User: The target is the histone acetyltransferase Rv0428c-like SH3 domain-containing protein from Actinomycetes.

Target sequence: MTAPVRLLQSLPQGTRVVVRYRIGGQLTDALGDLIALDTDSCTVRTRRGDTVVPLTDVTAAKPVPPAPPRRAPRAL

Starting nanobody, numbered sequentially along the chain: QVQLVESGGGLVQAGGSLRLSCAASGFTSDDYATYWYRQAPGKEREWVAAINWKGDFIRYADSVKGRFTISRDNAKNTVYLQMNSLKPEDTAVYYCNVDEYSRDGSLKDYWGQGTQVTVSA

Predicted structure:
Amino acid sequence: MTAPVRLLQSLPQGTRVVVRYRIGGQLTDALGDLIALDTDSCTVRTRRGDTVVPLTDVTAAKPVPPAPPRRAPRAL
Amino acid sequence: QVQLVESGGGLVQAGGSLRLSCAASGFTSDDYATYWYRQAPGKEREWVAAINWKGDFIRYADSVKGRFTISRDNAKNTVYLQMNSLKPEDTAVYYCNVDEYSRDGSLKDYWGQGTQVTVSA
Repeated sequence: MTAPVRLLQSLPQGTRVVVRYRIGGQLTDALGDLIALDTDSCTVRTRRGDTVVPLTDVTAAKPVPPAPPRRAPRAL
Repeated sequence: QVQLVESGGGLVQAGGSLRLSCAASGFTSDDYATYWYRQAPGKEREWVAAINWKGDFIRYADSVKGRFTISRDNAKNTVYLQMNSLKPEDTAVYYCNVDEYSRDGSLKDYWGQGTQVTVSA
């Protein structure tokens, strides 16, 4: 079990996180709410939808501050 | 042109204290969070603590809760890590990390060179 996976397991459900993971030859970030964590994957609810990340692909994770309040119309 | 400089590391006996500093320059906005990480020899780099610009978001890894305190001095653009009750297990290179998030959720991050902390028994 890797350090970023141990971190994710320690966080309360719904904690806002960034999860950095490998997809193909590149690193990508999932930024959003940690809504699920099972033995093989975690799910991050992002602005663009839910991202399921295999734990073996996770290279880093950390809790992040809440997004700043939006001032423009949110219905866009 | 973003620069992060850690300082304050050194050799200390178990039970002792150190204060690390992360001085930041080159940022054009205040909308960022600062993190401390550490990496012991032969181990993965692990997150230790976080603070946002306002100081109203503060988080710690379980292994350091109650012993380490993160704080900031915005006049000096510096983040501190006060490390008390140090244990040999805290021996590592400590890194300062700053994240900038774009509005679309992408991440641009910056790292310092690190400062060595060695805790002897």

All structures and effects of edits here are inferred from computational predictions, not measured.

Does changing the binder's asparagine 97 to serine and tyrosine 101 to aspartate raise, lower or preserve predicted binding?

Expert: It lowers predicted binding, so the starting sequence remains the working design. Originally, Asn97 hydrogen-bonds to the target's Lys62, and Tyr101 rests against the target's Leu31 and Val64. The variant cannot be placed reliably. Aspartate plausibly suits that nonpolar patch poorly, but either edit could be responsible.

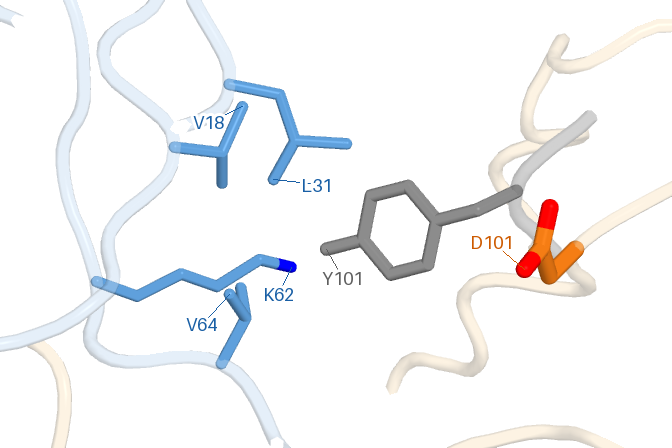
Tyrosine 101 to aspartate is overlaid on the earlier pose, with the old side chain gray, the new one orange, and target Val18, Leu31, Lys62 and Val64 blue. These views use one predicted model apiece and draw its polar contacts as dashes; a bond that most other predictions lack is treated as absent in the text.

User: After tyrosine 35 to asparagine and glycine 105 to aspartate, does predicted binding go down?

Expert: No, it is predicted to stay about level, and neither edit is kept. Asn35 still meets the target's Lys62 but loses tyrosine's hydrogen bond to the backbone of target Pro63. The binder shifts, and Asp105 gains a salt bridge to target Arg16 and contact with Leu31 and Arg47. The gain may offset the loss.

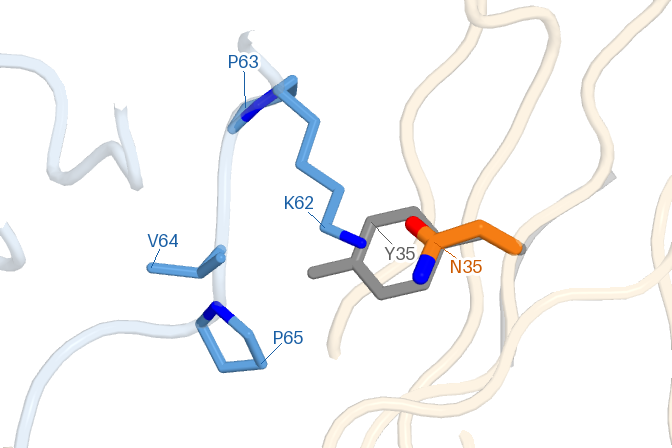
Tyrosine 35 to asparagine is shown beside target Lys62 through Pro65.

User: With aspartate 31 to tyrosine, phenylalanine 57 to tryptophan, glycine 105 to glutamate and leucine 107 to threonine, is modelled binding tighter or looser?

Expert: Tighter in the model, and all four enter the working design. Tyr31 lies against the target's Pro68 and Pro69, where aspartate only grazes Pro68. Trp57 covers target Pro63 through Pro65 but gives up Pro66, Glu105 makes little contact, and Thr107 loses leucine's contact with target Val18. Elsewhere, binder Asp104 gains a salt bridge to target Arg47. No single edit can take the credit.

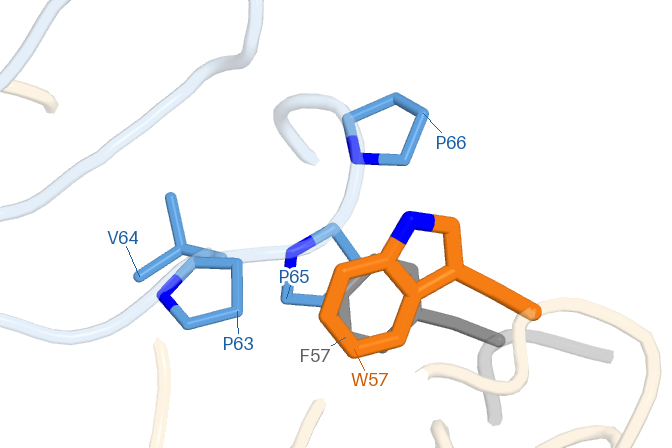
Phenylalanine 57 to tryptophan is shown with target Pro63 through Pro66.

User: Suppose someone reverts tyrosine 31 to aspartate. Is that a predicted upgrade?

Expert: No, the prediction is more of a wash, and Tyr31 stays. Aspartate still reaches the target's Pro68, though not Pro69, and binder Asp109 loses its salt bridge to target Arg20. The previous gain therefore seems not to depend on tyrosine.

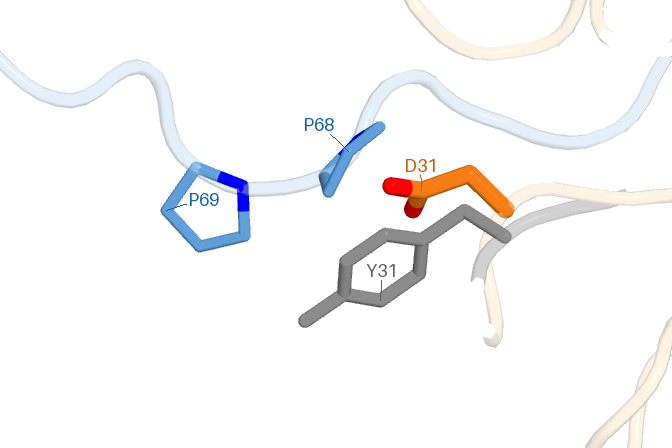
Tyrosine 31 to aspartate appears beside target Pro68 and Pro69.

User: What do tyrosine 31 to serine and aspartate 99 to serine do to predicted binding?

Expert: They roughly preserve predicted binding and are not kept. Ser31 retains contact with the target's Pro68, while Ser99 replaces a salt bridge to target Lys62 with a hydrogen bond. A negative charge at binder position 99 appears dispensable.

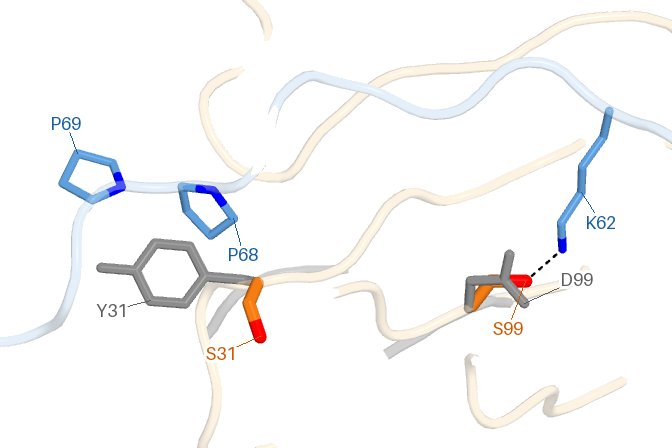
Tyrosine 31 to serine and aspartate 99 to serine appear with target Lys62, Pro68 and Pro69.

User: Does expected binding fall after tyrosine 31 to phenylalanine and aspartate 104 to glutamate?

Expert: No, it is expected to hold about steady, and the working design stands. Phe31 has no stable contact, and the longer Glu104 loses aspartate's salt bridge to the target's Arg47. The contacts do not explain why these losses cost so little.

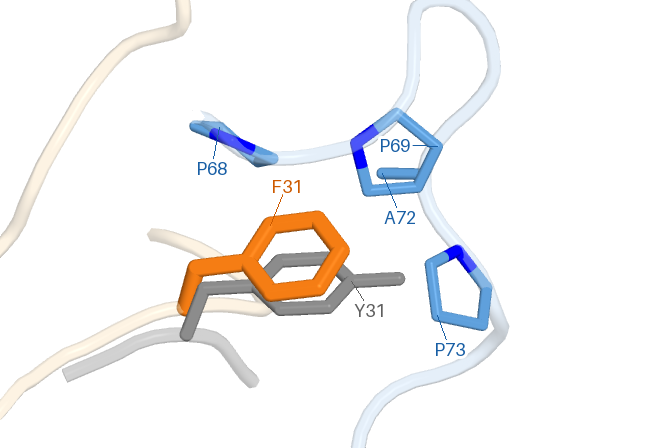
Tyrosine 31 to phenylalanine is shown with target Pro68, Pro69, Ala72 and Pro73.

User: Is the variant with tyrosine 35 to arginine and glutamate 105 to asparagine predicted to bind more tightly or more loosely?

Expert: Far more loosely by prediction, so it is dropped. No dependable binding arrangement emerges. Tyr35 normally lies along the target's Lys62, where arginine would bring like charges together. That seems the likelier problem, since Glu105 only brushes target Leu31, but the edits are not separated.

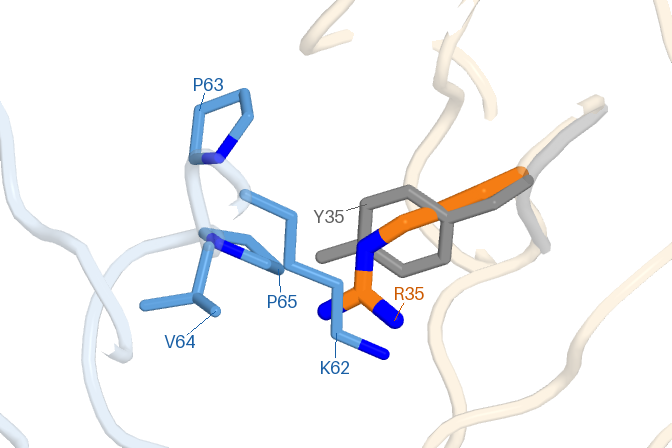
Tyrosine 35 to arginine is overlaid on the earlier pose beside target Lys62 through Pro65.

User: Would tryptophan 53 to arginine with tyrosine 101 to isoleucine be an upgrade?

Expert: Yes, a predicted upgrade, and both join the working design. Neither residue at binder position 53 holds a lasting contact. Tyr101 by now meets the target's Pro65 and Pro68, whereas Ile101 meets Val64 and Pro65, and binder Arg103 gains a hydrogen bond to the backbone of target Pro68. A compact hydrophobic side chain may fit here better, though an effect of the binder's Arg53 cannot be excluded.

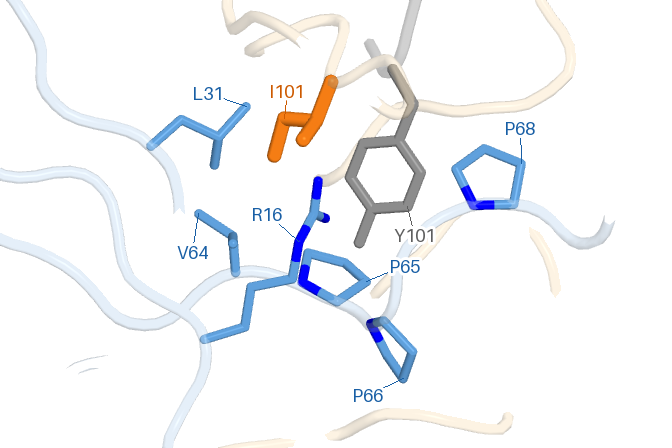
Tyrosine 101 to isoleucine appears among target Leu31, Val64, Pro65 and Pro68.

User: Indicate whether serine 102 to tyrosine raises, lowers or preserves predicted binding.

Expert: It roughly preserves predicted binding, and serine stays. Ser102 only skims the target's Arg16, Leu31 and Pro68, and tyrosine merely skims Arg16. The ring apparently finds no surface to settle on.

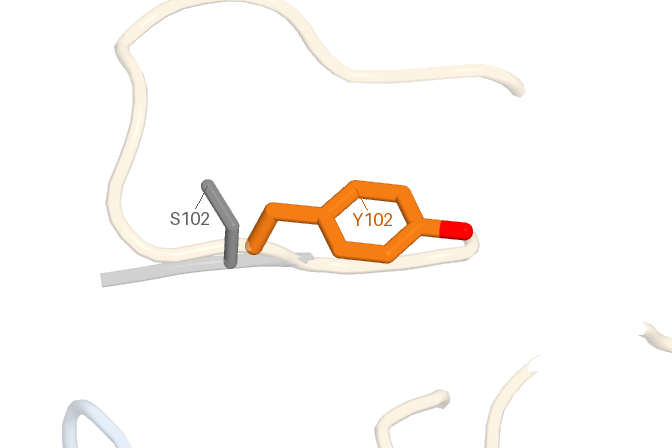
Serine 102 to tyrosine is shown with no target residue close enough to draw.

User: After tyrosine 35 to glutamate, does modelled binding go down?

Expert: Yes, modelled binding goes down, so Tyr35 stays. Glutamate forms a salt bridge with the target's Lys62 but loses the hydrogen bond to the backbone of Pro63. The earlier asparagine variant also loses that bond without an overall penalty, so either its partner edit compensates or partly burying a charge here carries an extra cost.

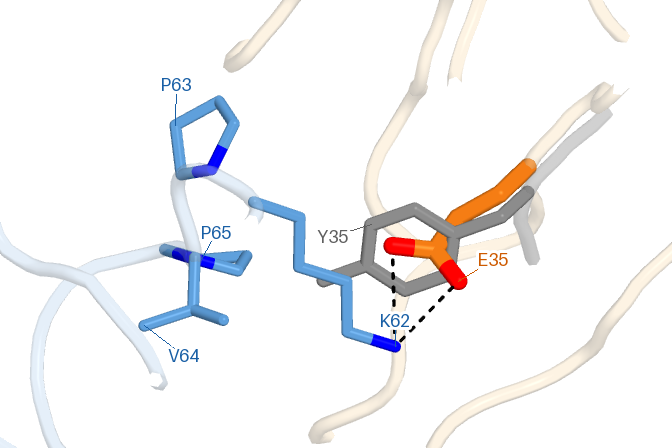
Tyrosine 35 to glutamate is shown beside target Lys62 through Pro65.

User: Do tyrosine 31 to lysine, tryptophan 57 to leucine, asparagine 97 to histidine and aspartate 104 to valine tighten or loosen predicted binding?

Expert: They loosen predicted binding greatly and are discarded. The complex is too uncertain to read new contacts from. The edits remove aromatic rings from the target's Pro68 and its Pro63 to Pro66 stretch, add bulk near its Lys62, and take away a charged partner of its Arg47. Any of these could contribute.

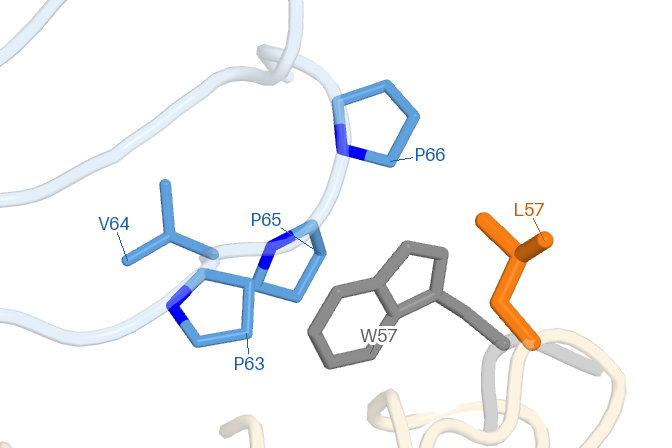
Tryptophan 57 to leucine is overlaid on the earlier pose with target Pro63 through Pro66.

User: Suppose someone changes aspartate 99 to leucine. Is that an upgrade?

Expert: Yes, a large predicted upgrade, and it enters the working design. Leu99 gives up the salt bridge to the target's Lys62 and settles against Val18. The binder repositions, and its Tyr31 gains hydrogen bonds to target Arg16 and the backbone of Pro65, although some contacts with target Arg47, Val64 and Pro68 disappear. Since the serine variant brings no gain, the benefit probably comes from adding nonpolar contact and shifting the pose, beyond simply removing a charge.

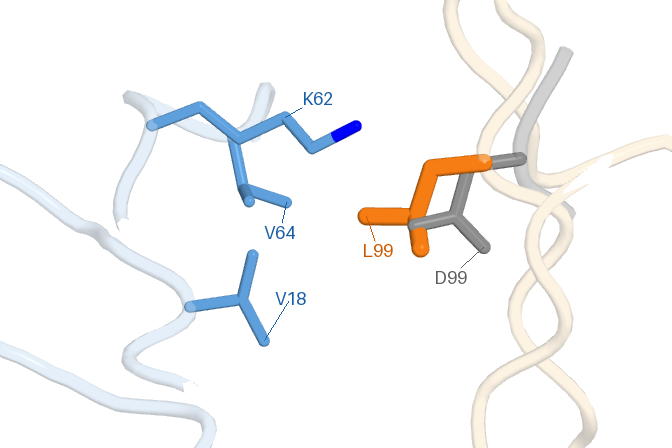
Aspartate 99 to leucine appears with target Val18, Lys62 and Val64.

User: Does glutamate 105 to glutamine raise, lower or preserve expected binding?

Expert: Expected binding is about preserved, and Glu105 stays. In the current pose, glutamate forms salt bridges with the target's Arg16 and Arg47. Glutamine loses them but still lies against target Leu31 and Arg47, suggesting that this packing matters more than the charge.

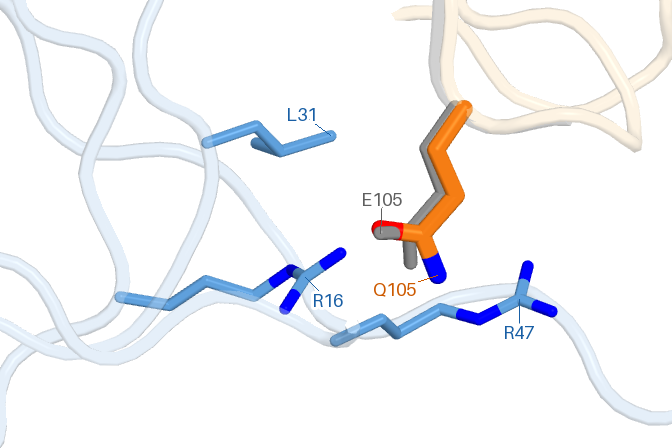
Glutamate 105 to glutamine is shown with target Arg16, Leu31 and Arg47.

User: Does predicted binding drop with tyrosine 35 to threonine and threonine 107 to arginine?

Expert: Yes, it is predicted to drop sharply, and neither is kept. Arg107 turns a hydrogen bond with the target's Asp29 into a salt bridge and reaches Val18. However, the short Thr35 loses hold of target Lys62 and Pro63, and binder Tyr31 loses its bonds to target Arg16 and Pro65. Removing Tyr35 is a plausible cause, though not an isolated one.

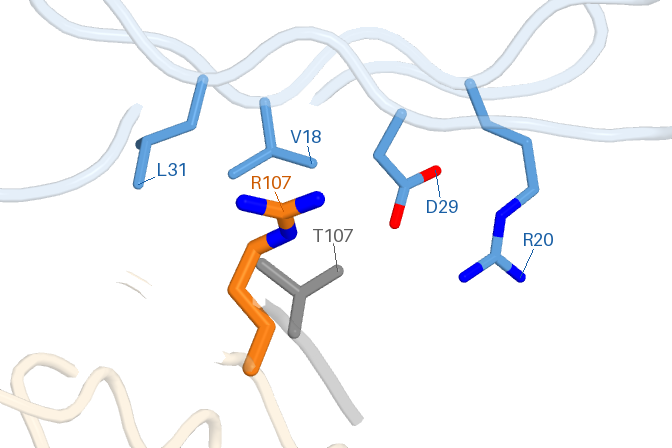
Threonine 107 to arginine appears with target Val18, Arg20, Asp29 and Leu31.

User: Is modelled binding tighter or looser with asparagine 52 to serine, tryptophan 57 to glutamine, arginine 103 to threonine and aspartate 109 to phenylalanine?

Expert: Much looser in the model, so the working design stands. The variant has no trustworthy placement. In the working design, Asn52 and Trp57 meet the target around Pro65, and Asp109 pairs with target Arg20 and Lys62. Disturbing these probably outweighs any relief from removing binder Arg103 from beside the like-charged target Arg70.

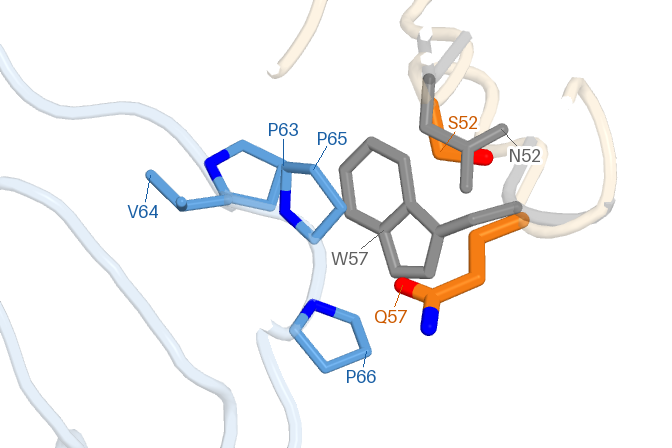
Tryptophan 57 to glutamine and asparagine 52 to serine are overlaid on the earlier pose with target Pro63 through Pro66.

User: Would glutamate 105 to tyrosine with threonine 107 to glycine be an upgrade?

Expert: No, a predicted downgrade, and both are left out. Tyr105 hardly reaches the target's Leu31, losing both glutamate's salt bridges and the packing that glutamine retains. Gly107 has no hydroxyl to bond with target Asp29. The pose also moves, separating binder Tyr31 from its hydrogen-bond partners at target Arg16 and Pro65, so part of the cost may be indirect.

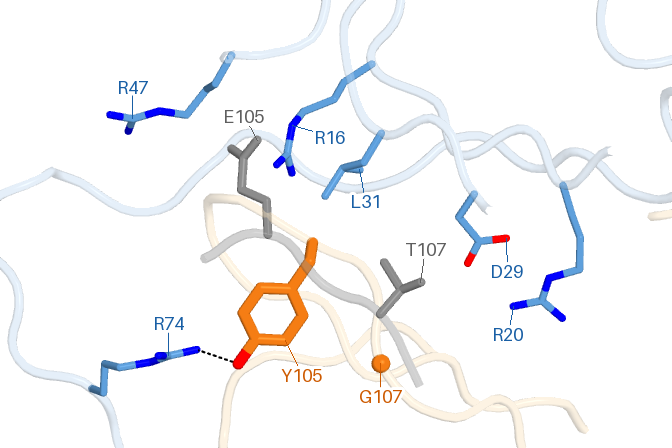
Glutamate 105 to tyrosine and threonine 107 to glycine appear with target Arg16, Arg20, Asp29, Leu31 and Arg47.

User: Indicate how isoleucine 101 to valine affects predicted binding.

Expert: It lowers predicted binding, so Ile101 stays. Both side chains contact the target's Leu31, and binder Leu99 even gains contact with target Val64, so the contacts alone do not explain the decline. Valine, one carbon smaller, may fill the space less completely.

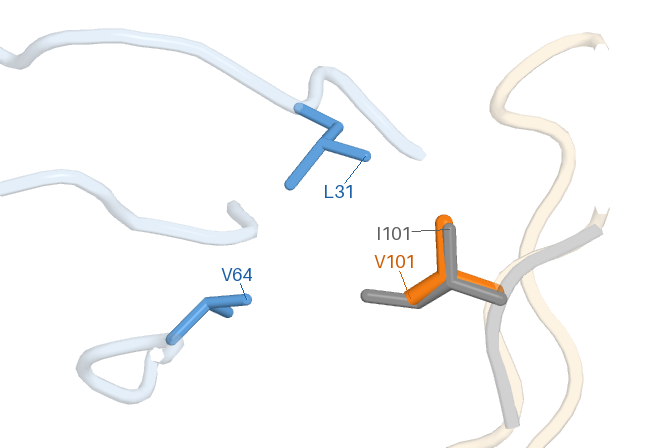
Isoleucine 101 to valine is shown beside target Leu31 and Val64.

User: After aspartate 30 to asparagine, tyrosine 35 to proline, leucine 99 to threonine and aspartate 109 to histidine, does expected binding go down?

Expert: Yes, it is expected to fall steeply, and none is kept. The prediction settles on no clear complex. Asp30 is peripheral, but the other edits replace partners of the target's Val18, Arg20, Lys62 and Pro63, and proline may also distort the binder's strand. Their individual costs are unknown.

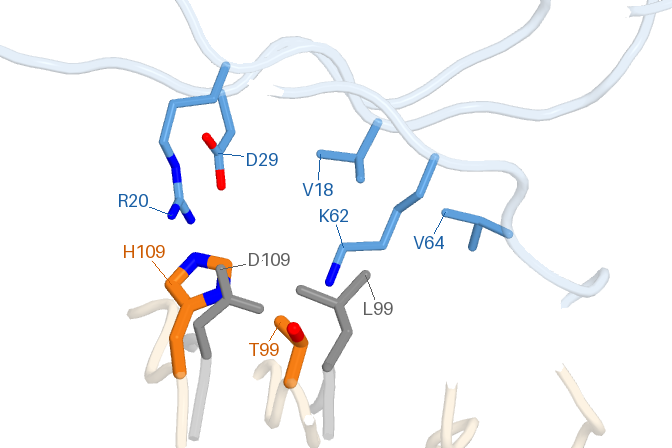
Aspartate 109 to histidine and leucine 99 to threonine are overlaid on the earlier pose with target Val18, Arg20, Asp29, Lys62 and Val64.

User: Does tyrosine 31 to tryptophan make predicted binding tighter or looser?

Expert: Looser by prediction, so Tyr31 stays. Tryptophan rests against the target's Arg16, Ala67 and Pro68 but loses tyrosine's hydrogen bonds to Arg16 and the backbones of Pro65 and Ala67. Binder Ile101 also leaves target Leu31. Position 31 tolerates aspartate, serine and phenylalanine in earlier variants, so it seems to become selective once Leu99 shifts the pose.

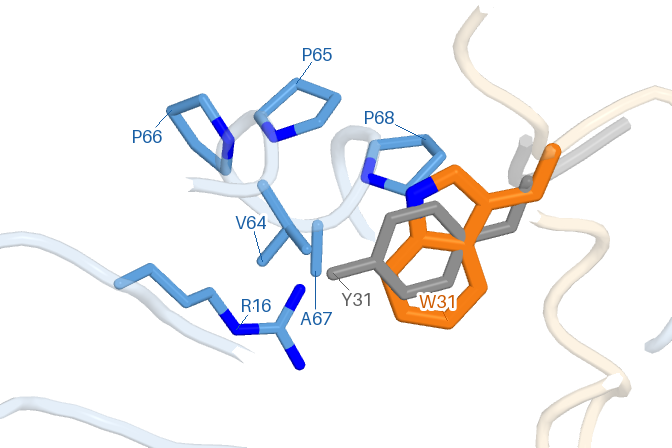
Tyrosine 31 to tryptophan appears with target Arg16 and Val64 through Pro68.

User: Which design is best overall, and what does this target want from a binder?

Expert: The best is the current working design: QVQLVESGGGLVQAGGSLRLSCAASGFTSDYYATYWYRQAPGKEREWVAAINRKGDWIRYADSVKGRFTISRDNAKNTVYLQMNSLKPEDTAVYYCNVLEISRDESTKDYWGQGTQVTVSA

It carries aspartate 31 to tyrosine, tryptophan 53 to arginine, phenylalanine 57 to tryptophan, aspartate 99 to leucine, tyrosine 101 to isoleucine, glycine 105 to glutamate and leucine 107 to threonine. It is predicted to bind far better than the start, with a confidently modelled interface.

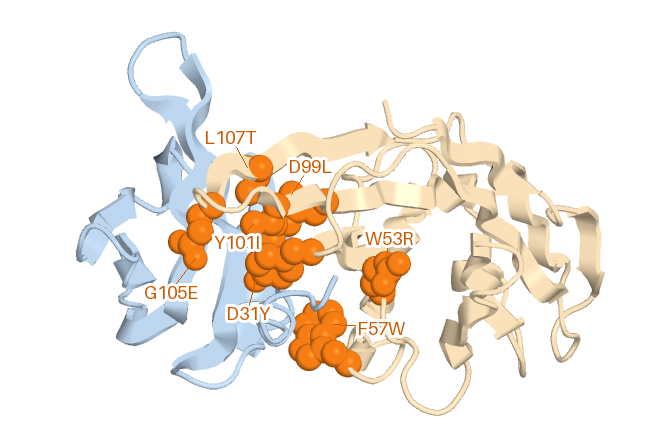
The whole final complex shows the target in pale blue and the binder in pale orange, with side chains that differ from the start as orange spheres.

The predictions favor hydrophobic side chains at binder positions 99 and 101, with leucine against the target's Val18 and isoleucine against its Leu31. Along the target's proline-rich stretch from Lys62 to Pro68, they favor tyrosines at binder positions 31 and 35, which combine ring packing with hydrogen bonds to the target backbone. Binder Trp57 also covers this stretch, though its contribution is never isolated.

Around that core, the favored design is polar. Its Asn97 meets target Lys62, its Thr107 meets target Asp29, and its Asp109 pairs with target Arg20 and Lys62, while glutamate and glutamine serve about equally at binder position 105.

The predictions argue against placing a charge at binder position 35, shortening Ile101, enlarging Tyr31, or trading a well-packed side chain for a salt bridge.